# A minibinder against a NusG-like N-terminal domain

## The site and the starting design

A phenylalanine on a helix is the most distinctive residue of this site. Around it lie greasy helix positions, several basic side chains and a strand edge that offers backbone groups as well as side chains. The target is a NusG-like N-terminal domain-containing protein from Planctomycetota, and the sequence shown may be only one domain of it.

Target sequence: MLPSGCKSVGDLQGKWWVAHTKPRCEKTLAFDLLTNSVGYYLPMCRKDYVSGGRKRSSLIPAFPSYVFVCGDEADRLRALESGQIVRPIPVANQAEFVEELRSIETALLVRPSLDVYPFAVVGKRCRVRSGPLIGIEGRVIRRDNRQILVLAVTLLGSGVALEIDPALLEPVSE

The binder is a 66-residue minibinder, a small helical protein.

Starting design: QTKIEEVLEFADEDIEVDDDEEELERLARAFERALERLGGEGSEEELRALRKRARKFLRRIEELQQ

Predicted starting complex, target first:
Amino acid sequence: MLPSGCKSVGDLQGKWWVAHTKPRCEKTLAFDLLTNSVGYYLPMCRKDYVSGGRKRSSLIPAFPSYVFVCGDEADRLRALESGQIVRPIPVANQAEFVEELRSIETALLVRPSLDVYPFAVVGKRCRVRSGPLIGIEGRVIRRDNRQILVLAVTLLGSGVALEIDPALLEPVSE
Amino acid sequence: QTKIEEVLEFADEDIEVDDDEEELERLARAFERALERLGGEGSEEELRALRKRARKFLRRIEELQQ
Repeated sequence: MLPSGCKSVGDLQGKWWVAHTKPRCEKTLAFDLLTNSVGYYLPMCRKDYVSGGRKRSSLIPAFPSYVFVCGDEADRLRALESGQIVRPIPVANQAEFVEELRSIETALLVRPSLDVYPFAVVGKRCRVRSGPLIGIEGRVIRRDNRQILVLAVTLLGSGVALEIDPALLEPVSE
Repeated sequence: QTKIEEVLEFADEDIEVDDDEEELERLARAFERALERLGGEGSEEELRALRKRARKFLRRIEELQQ
């Protein structure tokens, strides 16, 4: 979820930081940021499931209890005044962080039903070399004879995961 | 694009069937606060649309609480 009028995290101006919220307050914080004209990104994954014998779907935050915020110091103070942020987390490497968010954003636009990956991210660093996911970067692991690309936010040590054809991957030097 | 239009677009995006009752209540209160803050600045048509969306939002919360 991005503010209205923004098509990408790259359209947001300012310094990035991470808002740690109480559980299940992510949408409410995003809404307050929207109404106060503070830039934000709240990545959401679609989850399909069966309940009562019927197929259902829901949207869940890709990073439960976190909203990514972008702006100046006045914006940061305004966000904190909402009273919904338990802890602001600074981002030391802004360029790396933006590229991590762009990979997640690209993946979610192409495949909204990605898995949340709440575990420490390991494996070789790879990039997608072709197809609709071209240019995204993550770490590849093998699970049940399938190649899984994990797109992480390094600061949080978690991310989202998608199955990918190994022919689409190229290694990236660490 | 006006702030009222932005709020209406957000309200259209996602009321999920399985959203947490507490989360929905928080969103409803935040939406009501936005209406109060913006209520003097919109056209009569925009304000009517906003009130209609607020009622839809609150009705959905009531349905999910059953």

Every structure and binding outcome described here came out of a structure prediction model, and none was measured in a laboratory.

The phenylalanine is the target's Phe31. Nearby on the target's helices are Lys27, Thr28, Ala30, Leu34 and Thr35. Arg24 and Cys25 sit in a loop, and Tyr49, Arg56, Ser57, Ser58 and Leu59 lie on strands. The model did not settle on a placement for the starting design, so its contacts could not be read with any confidence.

## Helix 1, helix 2 and the loop between them

The first variant carried one change, E23S, near the start of the binder's helix 2. It replaced a long acidic side chain with a small neutral one. The change was disfavored by the calculation, and the starting design remained the best design so far. Neither version had a settled placement, so the contacts do not explain the result.

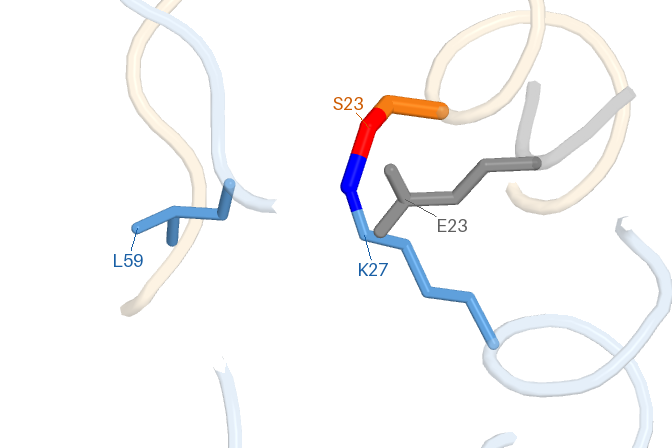
Close-up of E23S near the target's Lys27 and Leu59, with the old side chain in gray, the new one in orange, the target's residues in blue, and the old binder laid onto the new pose. Only one of the repeated predictions is pictured each time, with dashes for its possible hydrogen bonds; only those that persist from model to model count as bonds in the text.

The next variant combined K3L/E13F/D19S: two changes on helix 1 and one in the loop that follows it. Together they removed three charged side chains and added two greasy ones. The variant was predicted to bind more weakly than the best design so far, which was kept. Loss of useful charge at Lys3 or Asp19 may have contributed, but the three changes were not separated and no reliable contacts were available.

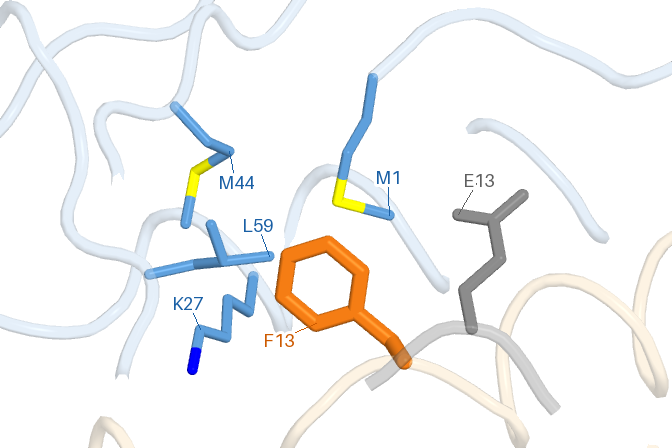
Close-up of E13F, with the target's Met1, Lys27, Met44 and Leu59.

R26F/L27E/A34K changed three positions on helix 2. The first put an aromatic ring in place of a positive charge, and the other two put charges where the binder had been greasy or small. Computed binding went down, and the starting design stayed in front. A charge at Leu27 or Ala34 may have spoiled a greasy surface, though again no settled contacts could confirm it.

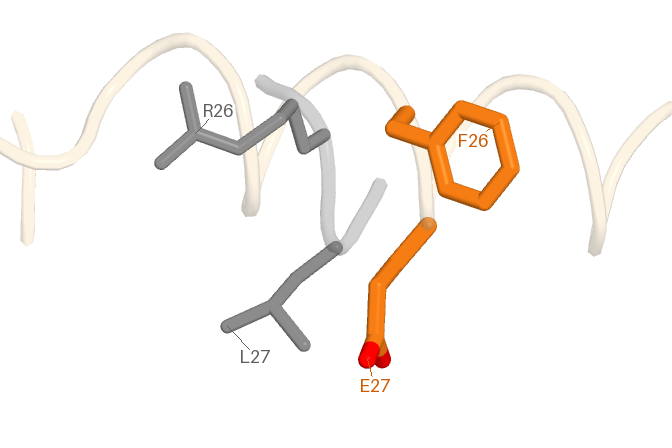
Close-up of R26F and L27E, with the old binder laid onto the new pose and no target residue close enough to be drawn.

L27E was then tried alone. It too was predicted to destabilize the complex, so it was not carried forward. This variant showed that the leucine-to-glutamate change was unfavorable by itself on this background. The likely reason is that a charged side chain is a poor substitute for a greasy one, whether Leu27 faced the target or supported the binder's own fold.

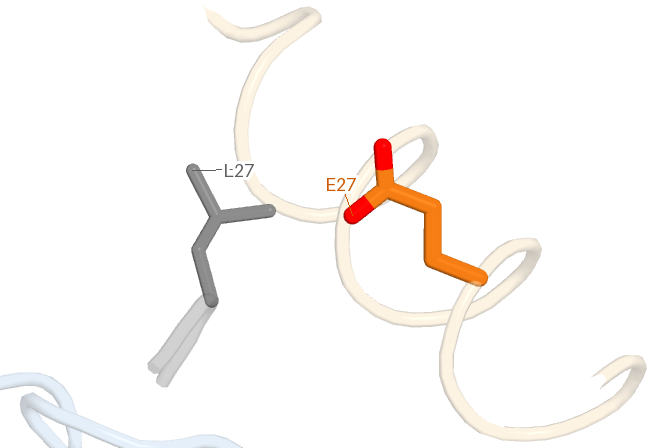
Close-up of L27E alone, with the old binder laid onto the new pose and no target residue close enough to be drawn.

E23M/F31V, both on helix 2, exchanged an acid for a flexible greasy side chain and an aromatic ring for a smaller branched one. The calculation disfavored the pair, and the best design so far was unchanged. Valine offers less greasy surface than phenylalanine, which may have hurt, but the variant could not say which change was responsible.

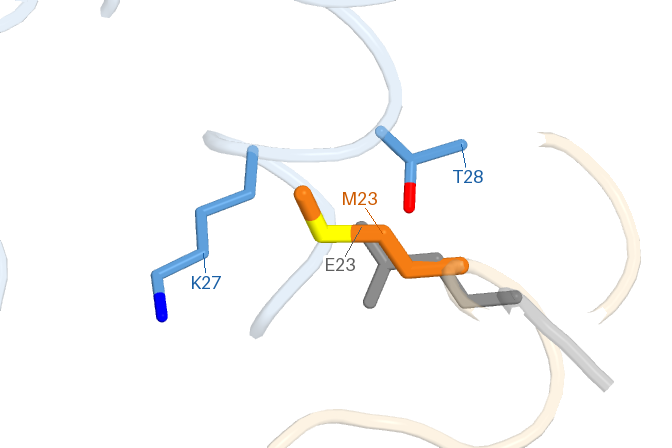
Close-up of E23M near the target's Lys27 and Thr28, with the old binder laid onto the new pose.

F10W/D20K/L27R spread its changes over helix 1, the loop and helix 2. It enlarged one aromatic side chain, reversed a charge and put a positive charge in place of a leucine. Predicted binding was weaker, and the starting design was still the one to build on. Two added positive charges may suit a site that already contains Arg24 and Lys27 poorly, although no contact was settled enough to test that idea.

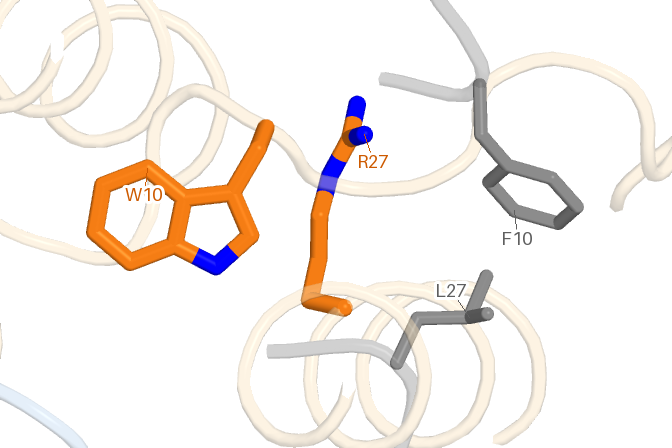
Close-up of F10W and L27R, with the old binder laid onto the new pose and no target residue close enough to be drawn.

## The Phe31 face and the Leu59 strand

V7I/E13F/V17H placed all three of its changes on helix 1. The combination was predicted to stabilize the complex and became the best design so far, now with a confident placement. Ile7 lay against the target's Phe31 and Thr35, and Phe13 against Met1 and Leu59. His17 touched Leu59 and shared a backbone-to-backbone hydrogen bond with it. More greasy surface at positions 7 and 13 probably helped, but the gain belongs to the set, since no change was tested alone.

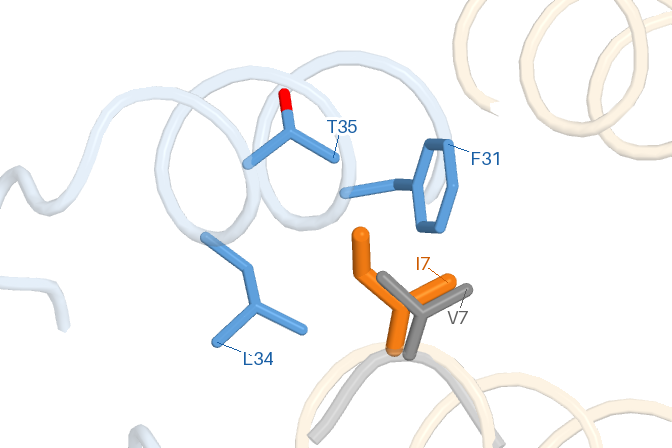
Close-up of V7I, with the target's Phe31, Leu34 and Thr35.

F10E/H17W/R26Y altered three residues that touched the target in that design. Phe10 had rested among Met1, Ala30, Phe31 and Leu34. His17 had met Leu59, and Arg26 had reached the backbone of Arg24 while also lying close to its like charge. The variant was predicted to bind far more weakly, lost its settled placement and was dropped. An acid in the greasy surroundings of Phe10 is a plausible cause, but the other two changes may have shared in the loss.

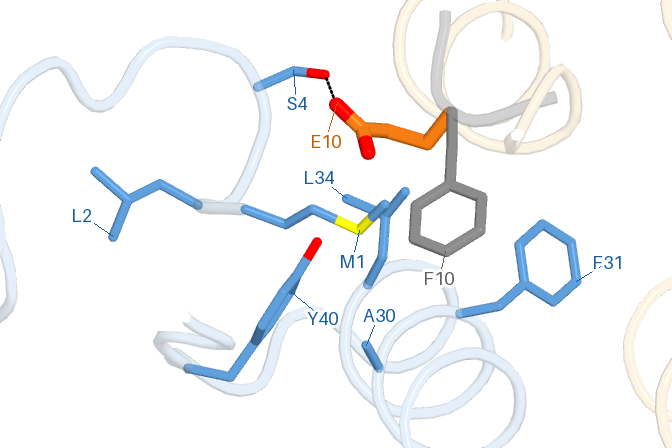
Close-up of F10E, with the target's Met1, Ala30, Phe31 and Leu34 among the residues drawn.

## The Ser4 edge and the Tyr49 strand

E6N/D19N exchanged two acids for their shorter or neutral relatives, one on helix 1 and one in the loop. Computed binding went down sharply, and the V7I/E13F/V17H design was retained. Glu6 had lain against the target's Ser4 and Leu34, while Asp19 had hydrogen-bonded to Tyr49 and touched Ser58. Neither contact could be placed afterwards. The lost negative charge may matter near this basic site, but the pair did not show which position was more sensitive.

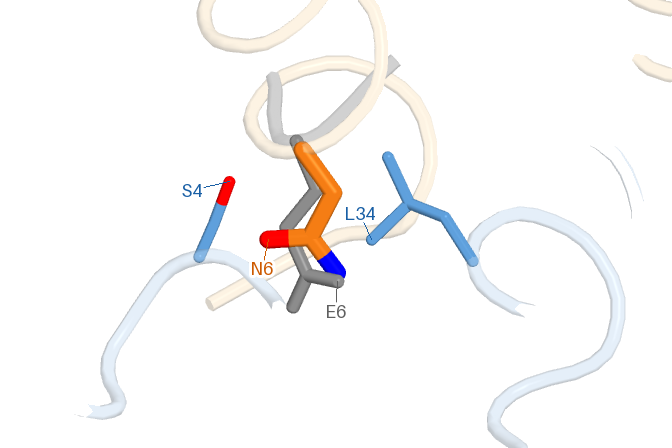
Close-up of E6N, with the target's Ser4 and Leu34.

F57L lay on helix 3, away from the target. It was strongly disfavored by the calculation, so Phe57 was kept. The phenylalanine had made no steady contact with the target, and the interface therefore does not explain the loss. One possibility is that the smaller leucine supported the binder's own packing less well.

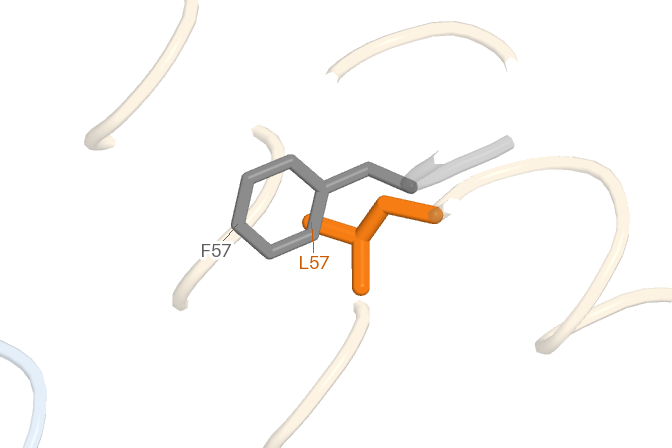
Close-up of F57L, with no target residue close enough to be drawn.

E6R/D19N/A30E returned to Glu6 and Asp19 and added a change on helix 2, where Ala30 had touched Phe31. The complex was predicted to be greatly destabilized, and nothing was carried forward. The confident placement was lost again. A charged glutamate was probably a poor neighbor for Phe31 where a small alanine had fitted, but three changes together leave the blame unassigned.

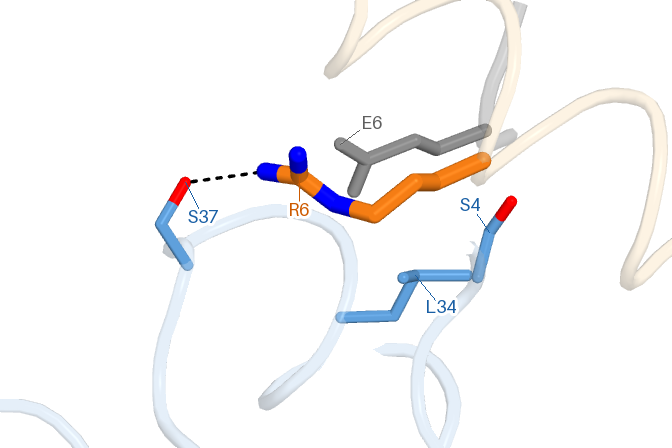
Close-up of E6R, with the target's Ser4, Leu34 and Ser37.

## The Arg24 corner

R26N was a single change on helix 2. It was predicted to bind much more tightly and became the best design so far. The old arginine side chain had hydrogen-bonded to the backbone of the target's Arg24 and touched Cys25, but its positive charge also sat close to that of Arg24. Asn26 made only slight contact with Arg24 and Thr28. Relief from the like charge is the likely benefit. The pose also shifted: Asp14 now met Lys27 and Asp18 met Leu59, while the hydrogen bonds from His17 to Leu59 and from Asp19 to Tyr49 disappeared.

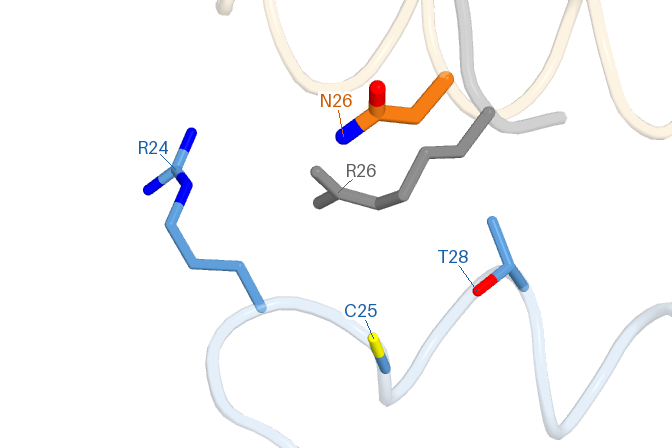
Close-up of R26N, with the target's Arg24, Cys25 and Thr28.

L27Y, one position further along, replaced the leucine that rested on the target's Phe31. Predicted binding fell by a large margin, the placement was no longer confident, and Leu27 stayed. Tyrosine is bulkier and carries a polar hydroxyl, so it may have fitted this greasy spot badly even though it could in principle have met another ring.

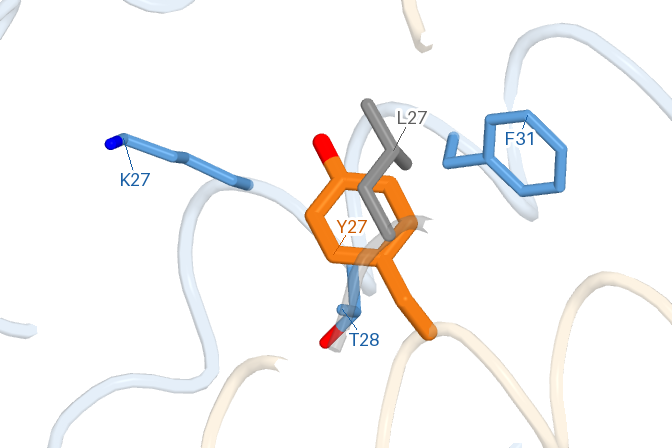
Close-up of L27Y, with the target's Lys27, Thr28 and Phe31.

## The Leu34 end and the Arg56 strand

K3S shortened a side chain near the start of helix 1. The complex was predicted to bind far more weakly, and the R26N design remained the best so far. Lys3 had reached the backbone of Leu34, hydrogen-bonded to Ser37 and touched Thr35. Ser3 held no steady contact. Thr2 took over some of the contact with Leu34 and Thr35, but contacts from Glu6, Asp14 and Asp18 were lost. The serine was probably too short to replace the lysine's reach.

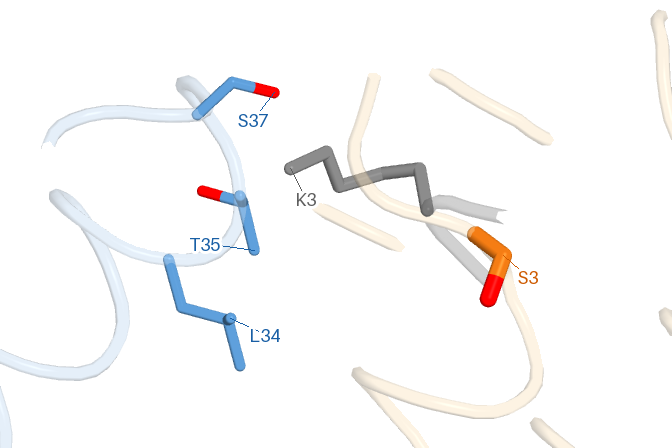
Close-up of K3S, with the target's Leu34, Thr35 and Ser37.

D19N tested the loop position alone. It was heavily disfavored by the calculation, and Asp19 was kept. In this design the aspartate had lain against Arg56 and Ser57, with hydrogen bonds to the backbone of Ser57 from both its side chain and its own backbone. Asn19 instead hydrogen-bonded to Lys27, and the contacts of Asp14 and Asp18 with Lys27 and Leu59 were lost. New contacts from Leu27 and Arg33 did not compensate in the prediction. The two side chains are similar in size, so the missing negative charge is the likeliest difference.

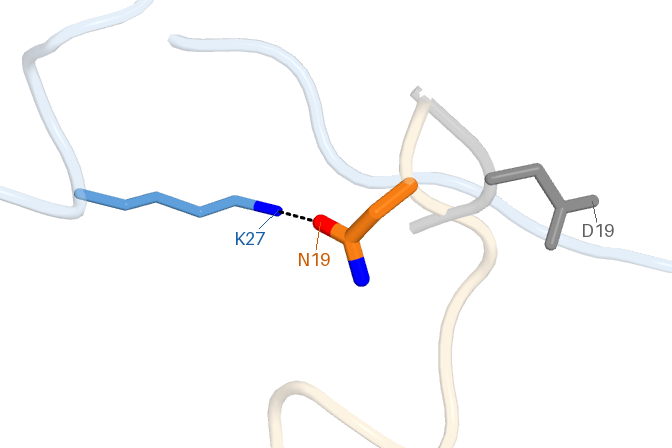
Close-up of D19N near the target's Lys27, with the old binder laid onto the new pose.

## Helix 2 beside Arg24 and Phe31

E23S/A34S placed two serines on helix 2. Computed binding went up, and this variant became the best design so far. Glu23 had formed a salt bridge with the target's Arg24, whereas Ser23 kept contact but not the charge pairing. Position 34 touched Phe31 before and after. Elsewhere, His17 regained its backbone hydrogen bond to Leu59 and Asp19 its bond to Tyr49, while Asp18 moved from Leu59 to Lys27. These mixed exchanges do not clearly explain the gain, and the pair does not show which serine mattered. E23S alone had been unfavorable on the starting design.

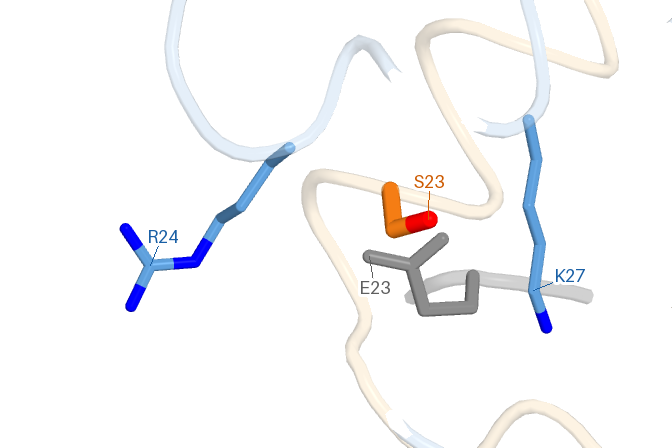
Close-up of E23S, with the target's Arg24 and Lys27.

## Helix 1 along Ser4, Lys27 and Phe31

E6Q/D14V/E32R removed two acids from helix 1 and reversed a charge on helix 2. Computed binding was essentially unchanged, so the E23S/A34S design was kept. Gln6 held the same neighbors as Glu6, Ser4 and Leu34. Val14 lost the salt bridge that Asp14 had made with Lys27, and position 32 had no steady contact either way. Gln6 may have worked because it is close to glutamate in size, but opposing effects among the three changes could also have cancelled.

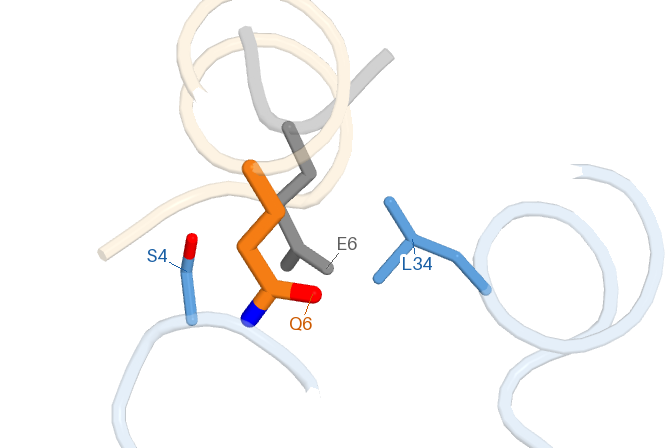
Close-up of E6Q, with the target's Ser4 and Leu34.

I7E changed only the isoleucine that lay against the target's Phe31 and Thr35. The variant was predicted to bind far more weakly, its placement was lost, and Ile7 was retained. A charged side chain was probably a poor match for a spot where a greasy one had rested on an aromatic ring.

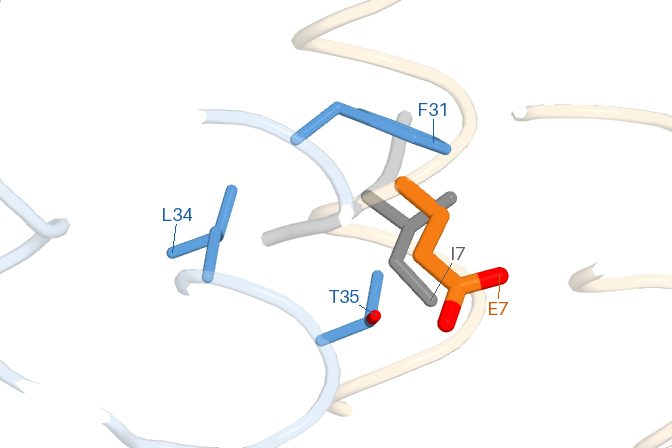
Close-up of I7E, with the target's Phe31, Leu34 and Thr35.

## The final complex

The overall best was the E23S/A34S variant, which also carried V7I, E13F, V17H and R26N. It was predicted to bind much more tightly than the starting design, and its modelled interface was confident.

Final design: QTKIEEILEFADFDIEHDDDEESLENLARAFERSLERLGGEGSEEELRALRKRARKFLRRIEELQQ

In this model, Ile7, Phe10, Leu27, Ala30, Phe31 and Ser34 of the binder gathered around the target's Phe31. Asp14 and Asp18 paired with Lys27, and Asp20 and Glu22 with Arg24. The side chain of Asn26 hydrogen-bonded to the backbone of Arg24, while its own backbone met Thr28.

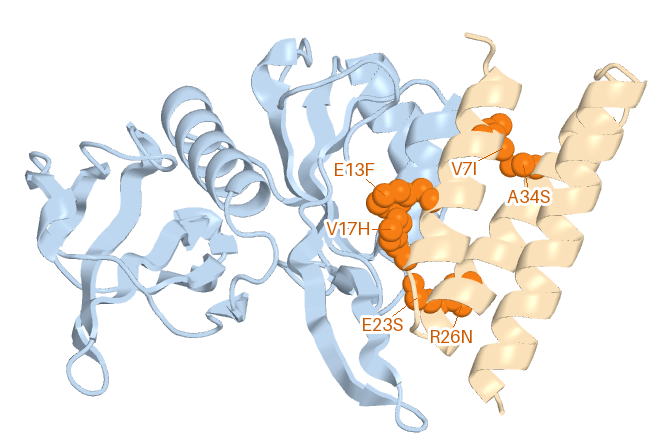
The whole final complex, with the target in pale blue, the binder in pale orange, and the side chains that differ from the starting design shown as orange spheres.

## What this target wants from a binder

The predictions favor a greasy surface against the target's Phe31. Positions 7 and 27 are the best supported: isoleucine was far better than glutamate at 7, and leucine was better than glutamate or tyrosine at 27. Phenylalanine at 10 and small side chains at 30 and 34 fit the same picture, but their replacements were tested only in combinations. Phe13 belonged to one weaker set and one stronger set, so its own value remains uncertain.

Around that center, the predictions favor a long, positively charged lysine at 3, which serine could not replace, and an aspartate at 19, where even asparagine was costly. At 26, asparagine was strongly preferred to arginine, which argues against adding positive charge beside Arg24. Acids facing Lys27 and Arg24 make chemical sense, but not every one appeared essential: the set that removed Asp14 scarcely altered predicted binding. Glutamine may be tolerated at 6, while the effects of asparagine and arginine there were never separated from D19N.

The main things to avoid are charges in the greasy center, extra bulk at 27 and a shortened side chain at 3. Phe57 also deserves protection, although it does not touch the target. The serine at 23 should be judged in context, since it was unfavorable alone on the starting design and part of a favorable pair later.